User: An aspartate on one strand of the rat Caskin-1 SH3 domain offers both its side chain and its backbone to a nanobody. Here are the two chains.

Target: SAALQVRATKDYCNNYDLTSLNVKAGDIITVLEQHPDGRWKGCIHDNRTGNDRVGYFPSSLGEAIVK

Starting nanobody: QVQLVESGGGLVQPGGSLRLSCAASGSIGRVELRGWYRQAPGKQRELVAHILSGGGTIYADSVKGRFTISRDNAKNTVYLQMNSLKPEDTAVYYCNELRVTVDPDGSGRFNAYSSWGQGTQVTVSS

Predicted starting complex, target first:
Amino acid sequence: SAALQVRATKDYCNNYDLTSLNVKAGDIITVLEQHPDGRWKGCIHDNRTGNDRVGYFPSSLGEAIVK
Amino acid sequence: QVQLVESGGGLVQPGGSLRLSCAASGSIGRVELRGWYRQAPGKQRELVAHILSGGGTIYADSVKGRFTISRDNAKNTVYLQMNSLKPEDTAVYYCNELRVTVDPDGSGRFNAYSSWGQGTQVTVSS
Repeated sequence: SAALQVRATKDYCNNYDLTSLNVKAGDIITVLEQHPDGRWKGCIHDNRTGNDRVGYFPSSLGEAIVK
Repeated sequence: QVQLVESGGGLVQPGGSLRLSCAASGSIGRVELRGWYRQAPGKQRELVAHILSGGGTIYADSVKGRFTISRDNAKNTVYLQMNSLKPEDTAVYYCNELRVTVDPDGSGRFNAYSSWGQGTQVTVSS
């Protein structure tokens, strides 16, 4: 079955929560875990460096990418 | 550290098939996703397919319906079955793996480790 990806509709940054994922509008987030409280774990792949970032973001941050 | 070893590349005619394998070693962290990227000469590396630890899959539009990613967790191995190959599929294919640890200091910070294989050449030519 297809994994969930979302496109962020706005920026998100919480430097006081080290578990959080810094996100820019337009980022594509692969959803790793969906928690019922709306705190989702995701990753963002940086094609330039080949590195990934992982952290929590609010489920309201983005729109599902339907394919 | 984590080592990824690809195999299964080669020369094949258009319409043909190949199966790539990627065996992982190492024990650091939890595997979150595994997959394949490819890079053709003069082009940027692009995602081909991912498989998440929960079994969900992601495919590039250009390969949907032709390529299938799968895994054998007992062997720490991921596979890419490539059918109906086209000259446009010619590239070096790189296996990758994302592993994650949580800092033990109570902060909850995630440390992401992205690992890459050395690549295997796939050439589709008549």

How do they meet?

Reply: That aspartate is D52, numbering each chain sequentially rather than by an antibody scheme. The binder's CDR3 covers it and the target's V54, while CDR2 lies along the target's N-terminus. CDR1 forms salt bridges with the target's E33 and K41, and framework residues reach its H45. Every structure and binding effect here comes from computation, not measurement.

User: With the starting design as the reference, does the S114I mutant bind more tightly or more loosely?

Reply: Far more loosely, by prediction. The binder's S114, in CDR3, hydrogen bonds to the side chain and backbone of the target's D52. Isoleucine rests against the target's N51 and D52 but cannot make those bonds, which probably explains the loss. The binder's W116 also loses contact with the target's H45.

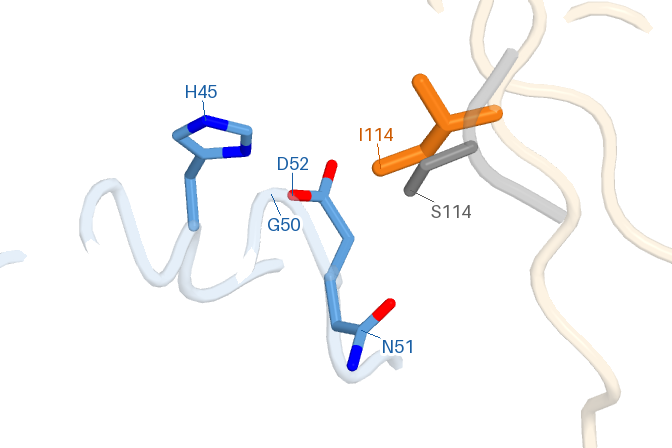
S114I near the target's H45, G50, N51 and D52, with the old side chain gray, the new one orange and target residues blue. In every panel, a dashed line is a polar contact in that particular model; only those that persist from model to model count as bonds in the text.

User: Does G108I bind more tightly than the reference?

Reply: No, predicted binding is weaker. The binder's G108, in CDR3, only grazes the target's T19, and isoleucine makes fuller contact. That brings no benefit, perhaps because the loop needs glycine's flexibility.

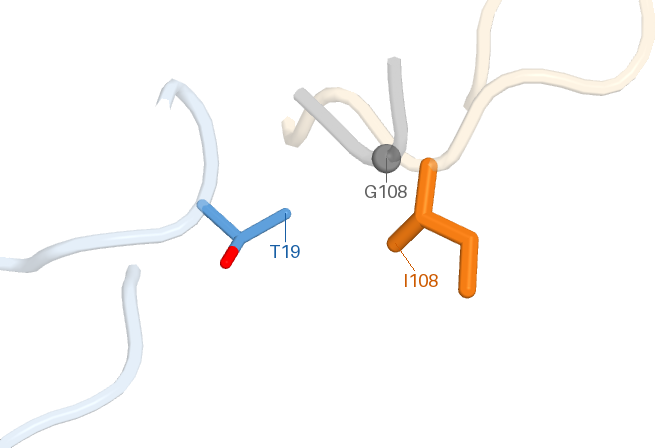
G108I beside the target's T19.

User: Is the mutant with L33W and F110Q a stronger or weaker binder?

Reply: Much weaker, as modelled, with no reliable placement on the target. The binder's L33 only brushes the target's L32 and C43, whereas its F110 lies across the target's K41, V54, G55 and Y56. Tryptophan may crowd the first site and glutamine may be too polar for the second, but their effects cannot be separated.

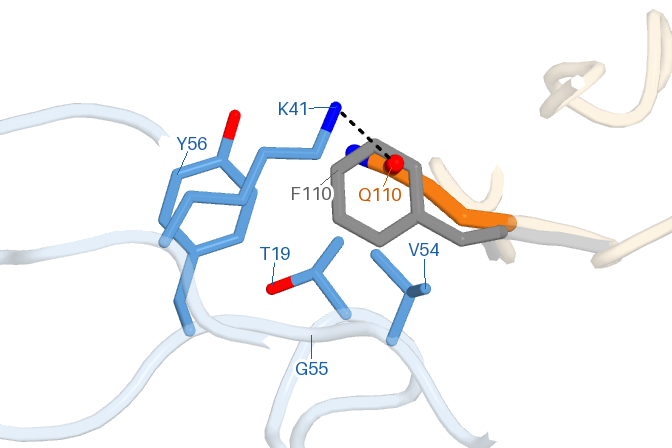
F110Q with the target's T19, K41, V54, G55 and Y56.

User: What happens to affinity with L98V and R109L?

Reply: Predicted affinity falls sharply, and the binding position becomes uncertain. In the reference CDR3, L98 sits against the target's C43, D52 and V54, and R109 against its L18. Both replacements are shorter and may fail to reach.

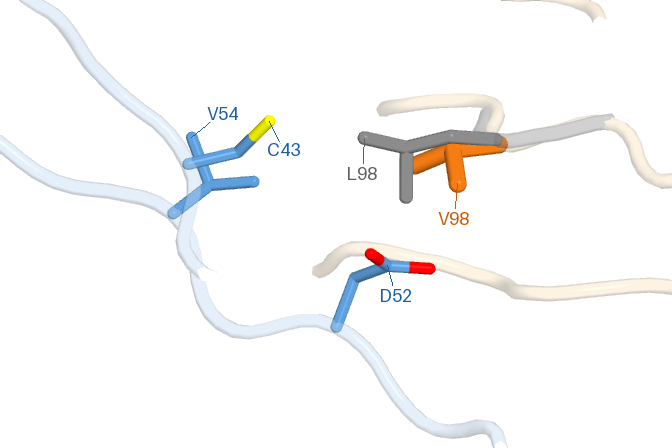
L98V, overlaid on the earlier design's pose, with the target's C43, D52 and V54.

User: Give me a call on G56Y with S114L: keep, cut or indifferent?

Reply: Cut; predicted binding worsens greatly, and no dependable complex emerges. The binder's G56, in CDR2, skims the target's S1 and A3, where a tyrosine may not fit. Leucine, like isoleucine, removes the hydroxyl that bonds to the target's D52.

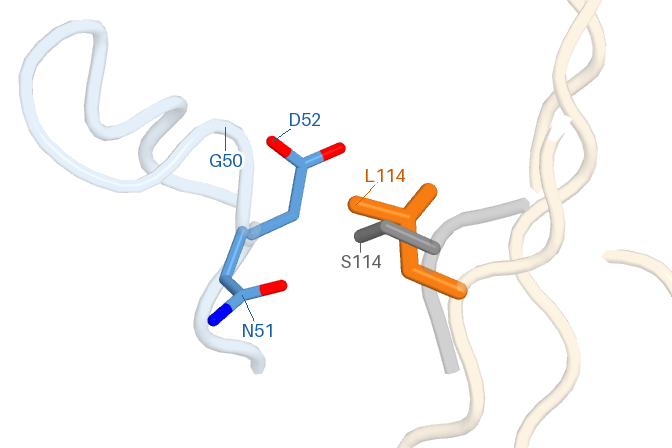
S114L near the target's G50, N51 and D52.

User: Is it fair to say A112F outperforms the reference?

Reply: No, it is predicted to underperform badly, without a convincing docked arrangement. The binder's A112, in CDR3, lightly touches the target's D52 and V54. An aromatic ring probably needs more room than this spot offers.

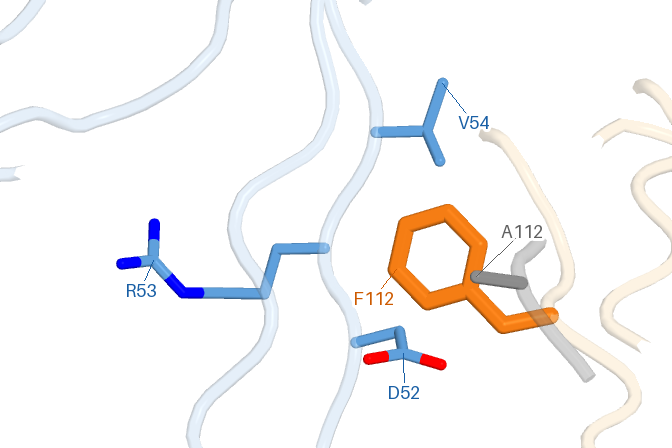
A112F with the target's D52, R53 and V54.

User: Does S114T bind more tightly or more loosely?

Reply: More tightly, by prediction, so it becomes the reference. Threonine keeps serine's hydrogen bonds to the side chain and backbone of the target's D52. The contacts show no obvious cause for the gain, though the added methyl might steady the hydroxyl. Isoleucine is branched too, so the contrast suggests the hydroxyl matters.

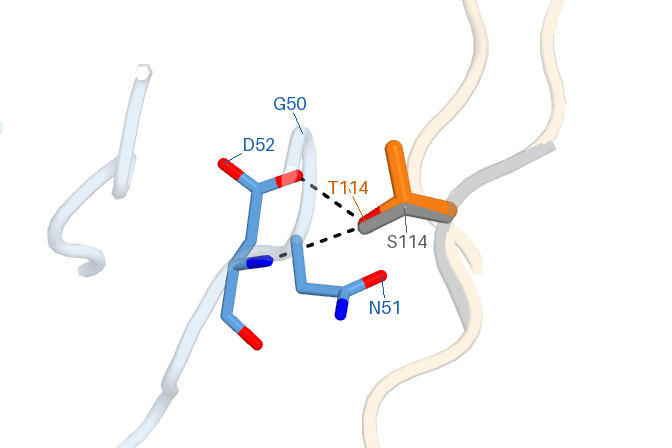
S114T near the target's G50, N51 and D52.

User: Does adding G108A tighten binding?

Reply: No, modelled binding is weaker. Alanine meets the target's T19 more fully than glycine does, but the binder's neighboring R109 loses the target's L18. Since even a methyl costs something, the loop's shape may depend on glycine.

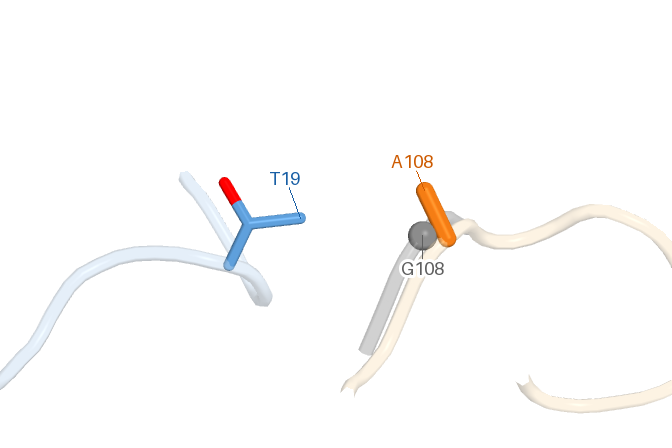
G108A beside the target's T19.

User: Is the mutant with G55L and L98H stronger or weaker?

Reply: It is predicted to be far weaker, and its position is unresolved. The binder's G55 has only glancing contact with the target's S1, and leucine could distort CDR2 there. Histidine brings a polar ring to where the binder's L98 meets the target's C43, D52 and V54. Either could be responsible.

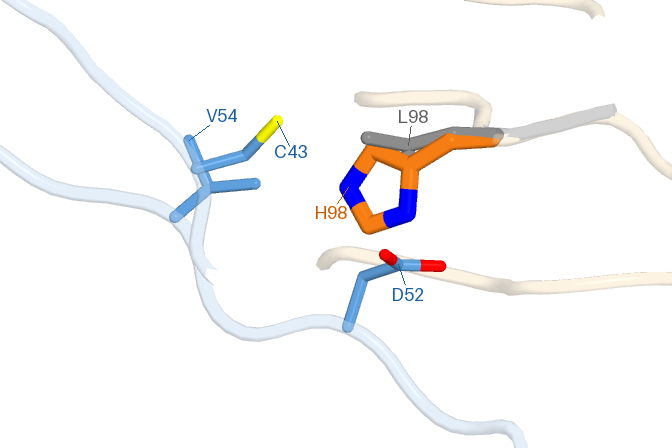
L98H, overlaid on the earlier design's pose, with the target's C43, D52 and V54.

User: What do I58L and V100L do to affinity?

Reply: Computed affinity drops steeply. In CDR2, I58 touches the target's A3, Q5 and T30, and leucine gives up T30. In CDR3, L100 contacts the target's V54 just as valine does. Both substitutions move a branch away from the backbone, so shape may matter as well as hydrophobicity.

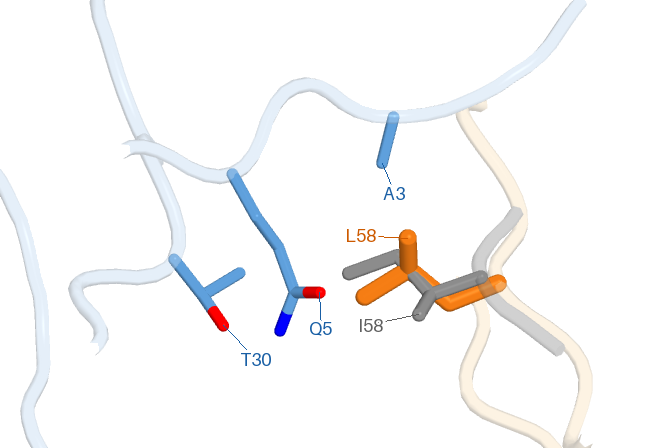
I58L with the target's A3, Q5 and T30.

User: Keep or cut E32W with T57F?

Reply: Cut; binding is expected to be much worse, with no trustworthy pose. The binder's E32, in CDR1, leans on the target's L32 and forms a salt bridge with its K41. Tryptophan removes the like-charge proximity to the target's E33, but also that bridge. Phenylalanine might disturb the backbone hydrogen bonds between the binder's T57 and the target's S1 and A3.

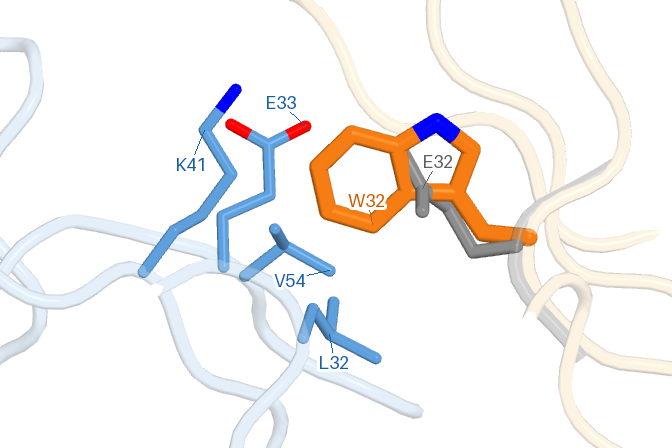
E32W with the target's L32, E33, K41 and V54.

User: Does the mutant with R30A and T114H outperform the reference?

Reply: No, its predicted binding is far poorer. Alanine gives up the salt bridge from the binder's R30 to the target's E33 and makes no lasting contact. Histidine still hydrogen bonds to the target's D52 side chain and touches N51, but its backbone partner shifts from D52 to G50. The binder's L98 also loses the target's C43 and V54, and W116 loses H45, suggesting a wider displacement.

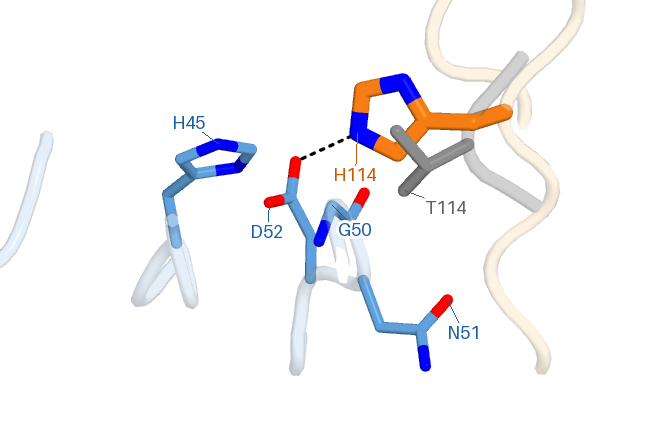
T114H near the target's H45, G50, N51 and D52.

User: Does L52F bind more tightly or more loosely?

Reply: Far more loosely in the prediction, which finds no secure placement. The binder's L52, in CDR2, nestles among the target's A3, T30 and L32. Phenylalanine is also hydrophobic, so its larger, rigid ring is the likely problem.

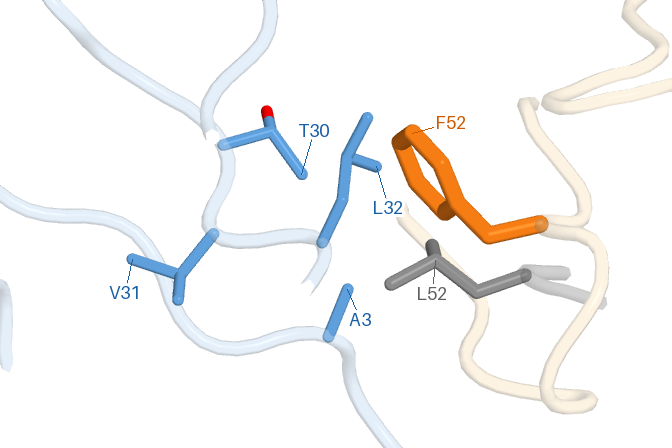
L52F with the target's A3, T30, V31 and L32.

User: Does the mutant with F110I and T114K bind more tightly?

Reply: Yes, it is predicted to, and both substitutions join the reference. Isoleucine keeps the target's V54 and Y56, gives up K41 and G55, and gains T19. Lysine trades threonine's hydrogen bonds for a salt bridge with the target's D52, also lying against it. The binder's A112 now settles against the target's V54. Charge pairing and a closer fit are both plausible, and neither substitution can take sole credit.

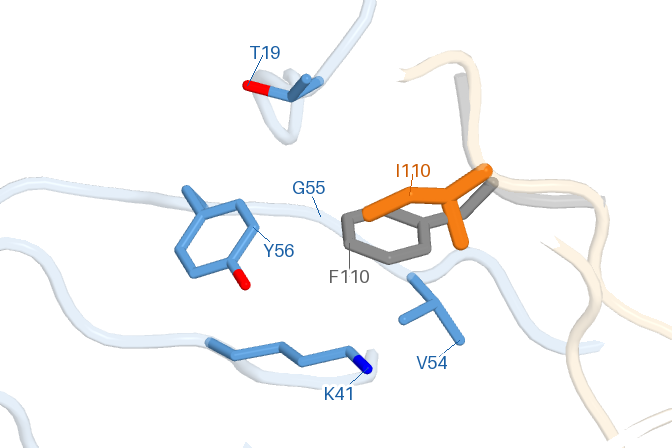
F110I with the target's T19, K41, V54, G55 and Y56.

User: Is the mutant with T57L and V100L stronger or weaker?

Reply: Much weaker, by prediction. The binder's L57 preserves the backbone bonds to the target's S1 and A3, and L100 still touches the target's V54. The binder's K114 gains a hydrogen bond to the target's H45, but E32 loses its bridge to the target's K41, and L98 loses the target's C43 and V54. V100L recurs here, making it a suspect, though it never appears alone.

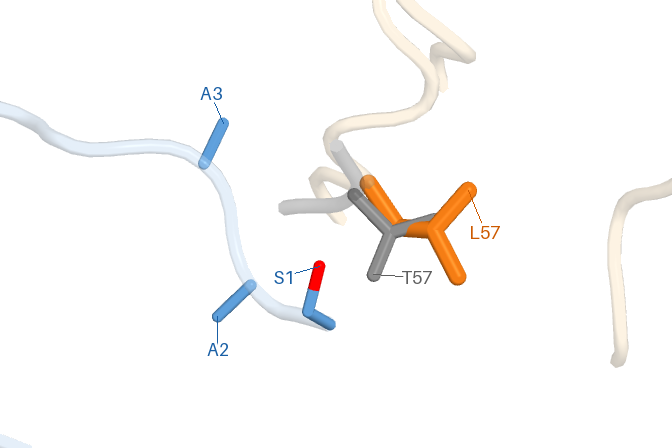
T57L with the target's S1, A2 and A3.

User: What happens to affinity with V100F and R109T?

Reply: Modelled affinity falls a long way, and the complex is poorly defined. Phenylalanine may overfill the space where the binder's V100 meets the target's V54. Threonine may be too short to replace the binder's R109 against the target's L18.

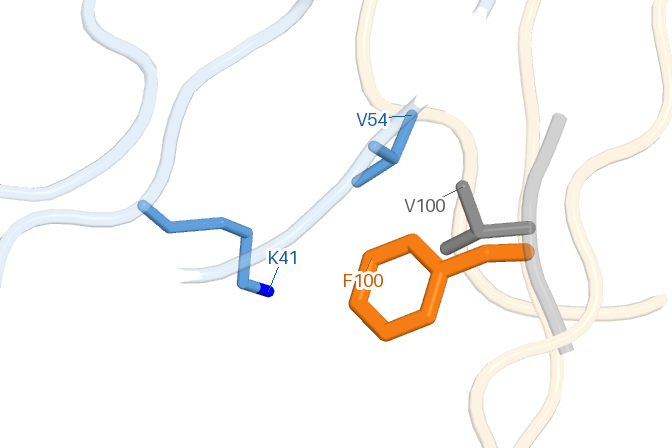
V100F with the target's K41 and V54.

User: What is your call on V100T with S107F?

Reply: Cut; predicted binding worsens. Threonine retains valine's shape and its contact with the target's V54, but adds polarity. The binder's S107, in CDR3, grazes the target's L18 and T19, while phenylalanine rests on L18. Meanwhile, the binder's L98 loses the target's V54, and its Y37 and W116 no longer press against the target's H45. Those losses may outweigh the new contact.

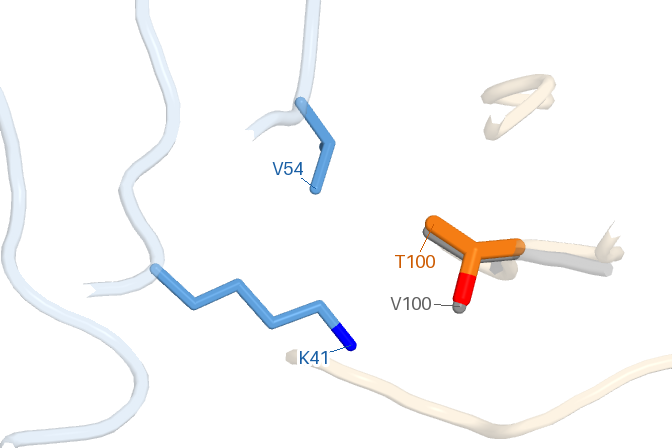
V100T with the target's K41 and V54.

User: Which design comes out best overall?

Reply: The one carrying F110I and S114K, reached by way of S114T. It is predicted to bind far better than the start, with a confidently modelled interface.

Final sequence: QVQLVESGGGLVQPGGSLRLSCAASGSIGRVELRGWYRQAPGKQRELVAHILSGGGTIYADSVKGRFTISRDNAKNTVYLQMNSLKPEDTAVYYCNELRVTVDPDGSGRINAYKSWGQGTQVTVSS

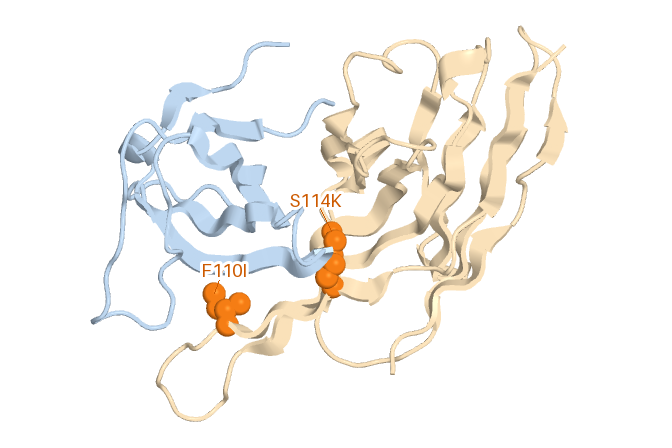
The whole final complex, with the target pale blue, the binder pale orange and side chains that differ from the start as orange spheres.

User: What does this target want from a binder?

Reply: The predictions favor a polar partner for the target's D52 at binder position 114: threonine, or lysine alongside I110. Around the target's V54, they favor compact hydrophobic side chains at the binder's L98, V100, I110 and A112, with R109 reaching the target's L18.

In CDR2, they favor L52 and I58 against the surface around the target's A3 and T30, with T57's backbone bonded to its N-terminus. The best design also keeps R30 and E32 paired with the target's E33 and K41, and Y37 and W116 against the target's H45. Many of these positions change only in pairs, so their individual importance is less certain.

The predictions disfavor aromatic bulk at binder positions 52 and 112, a purely hydrophobic side chain at 114, and replacing G108. An added contact is a poor guide when the neighboring ones are lost.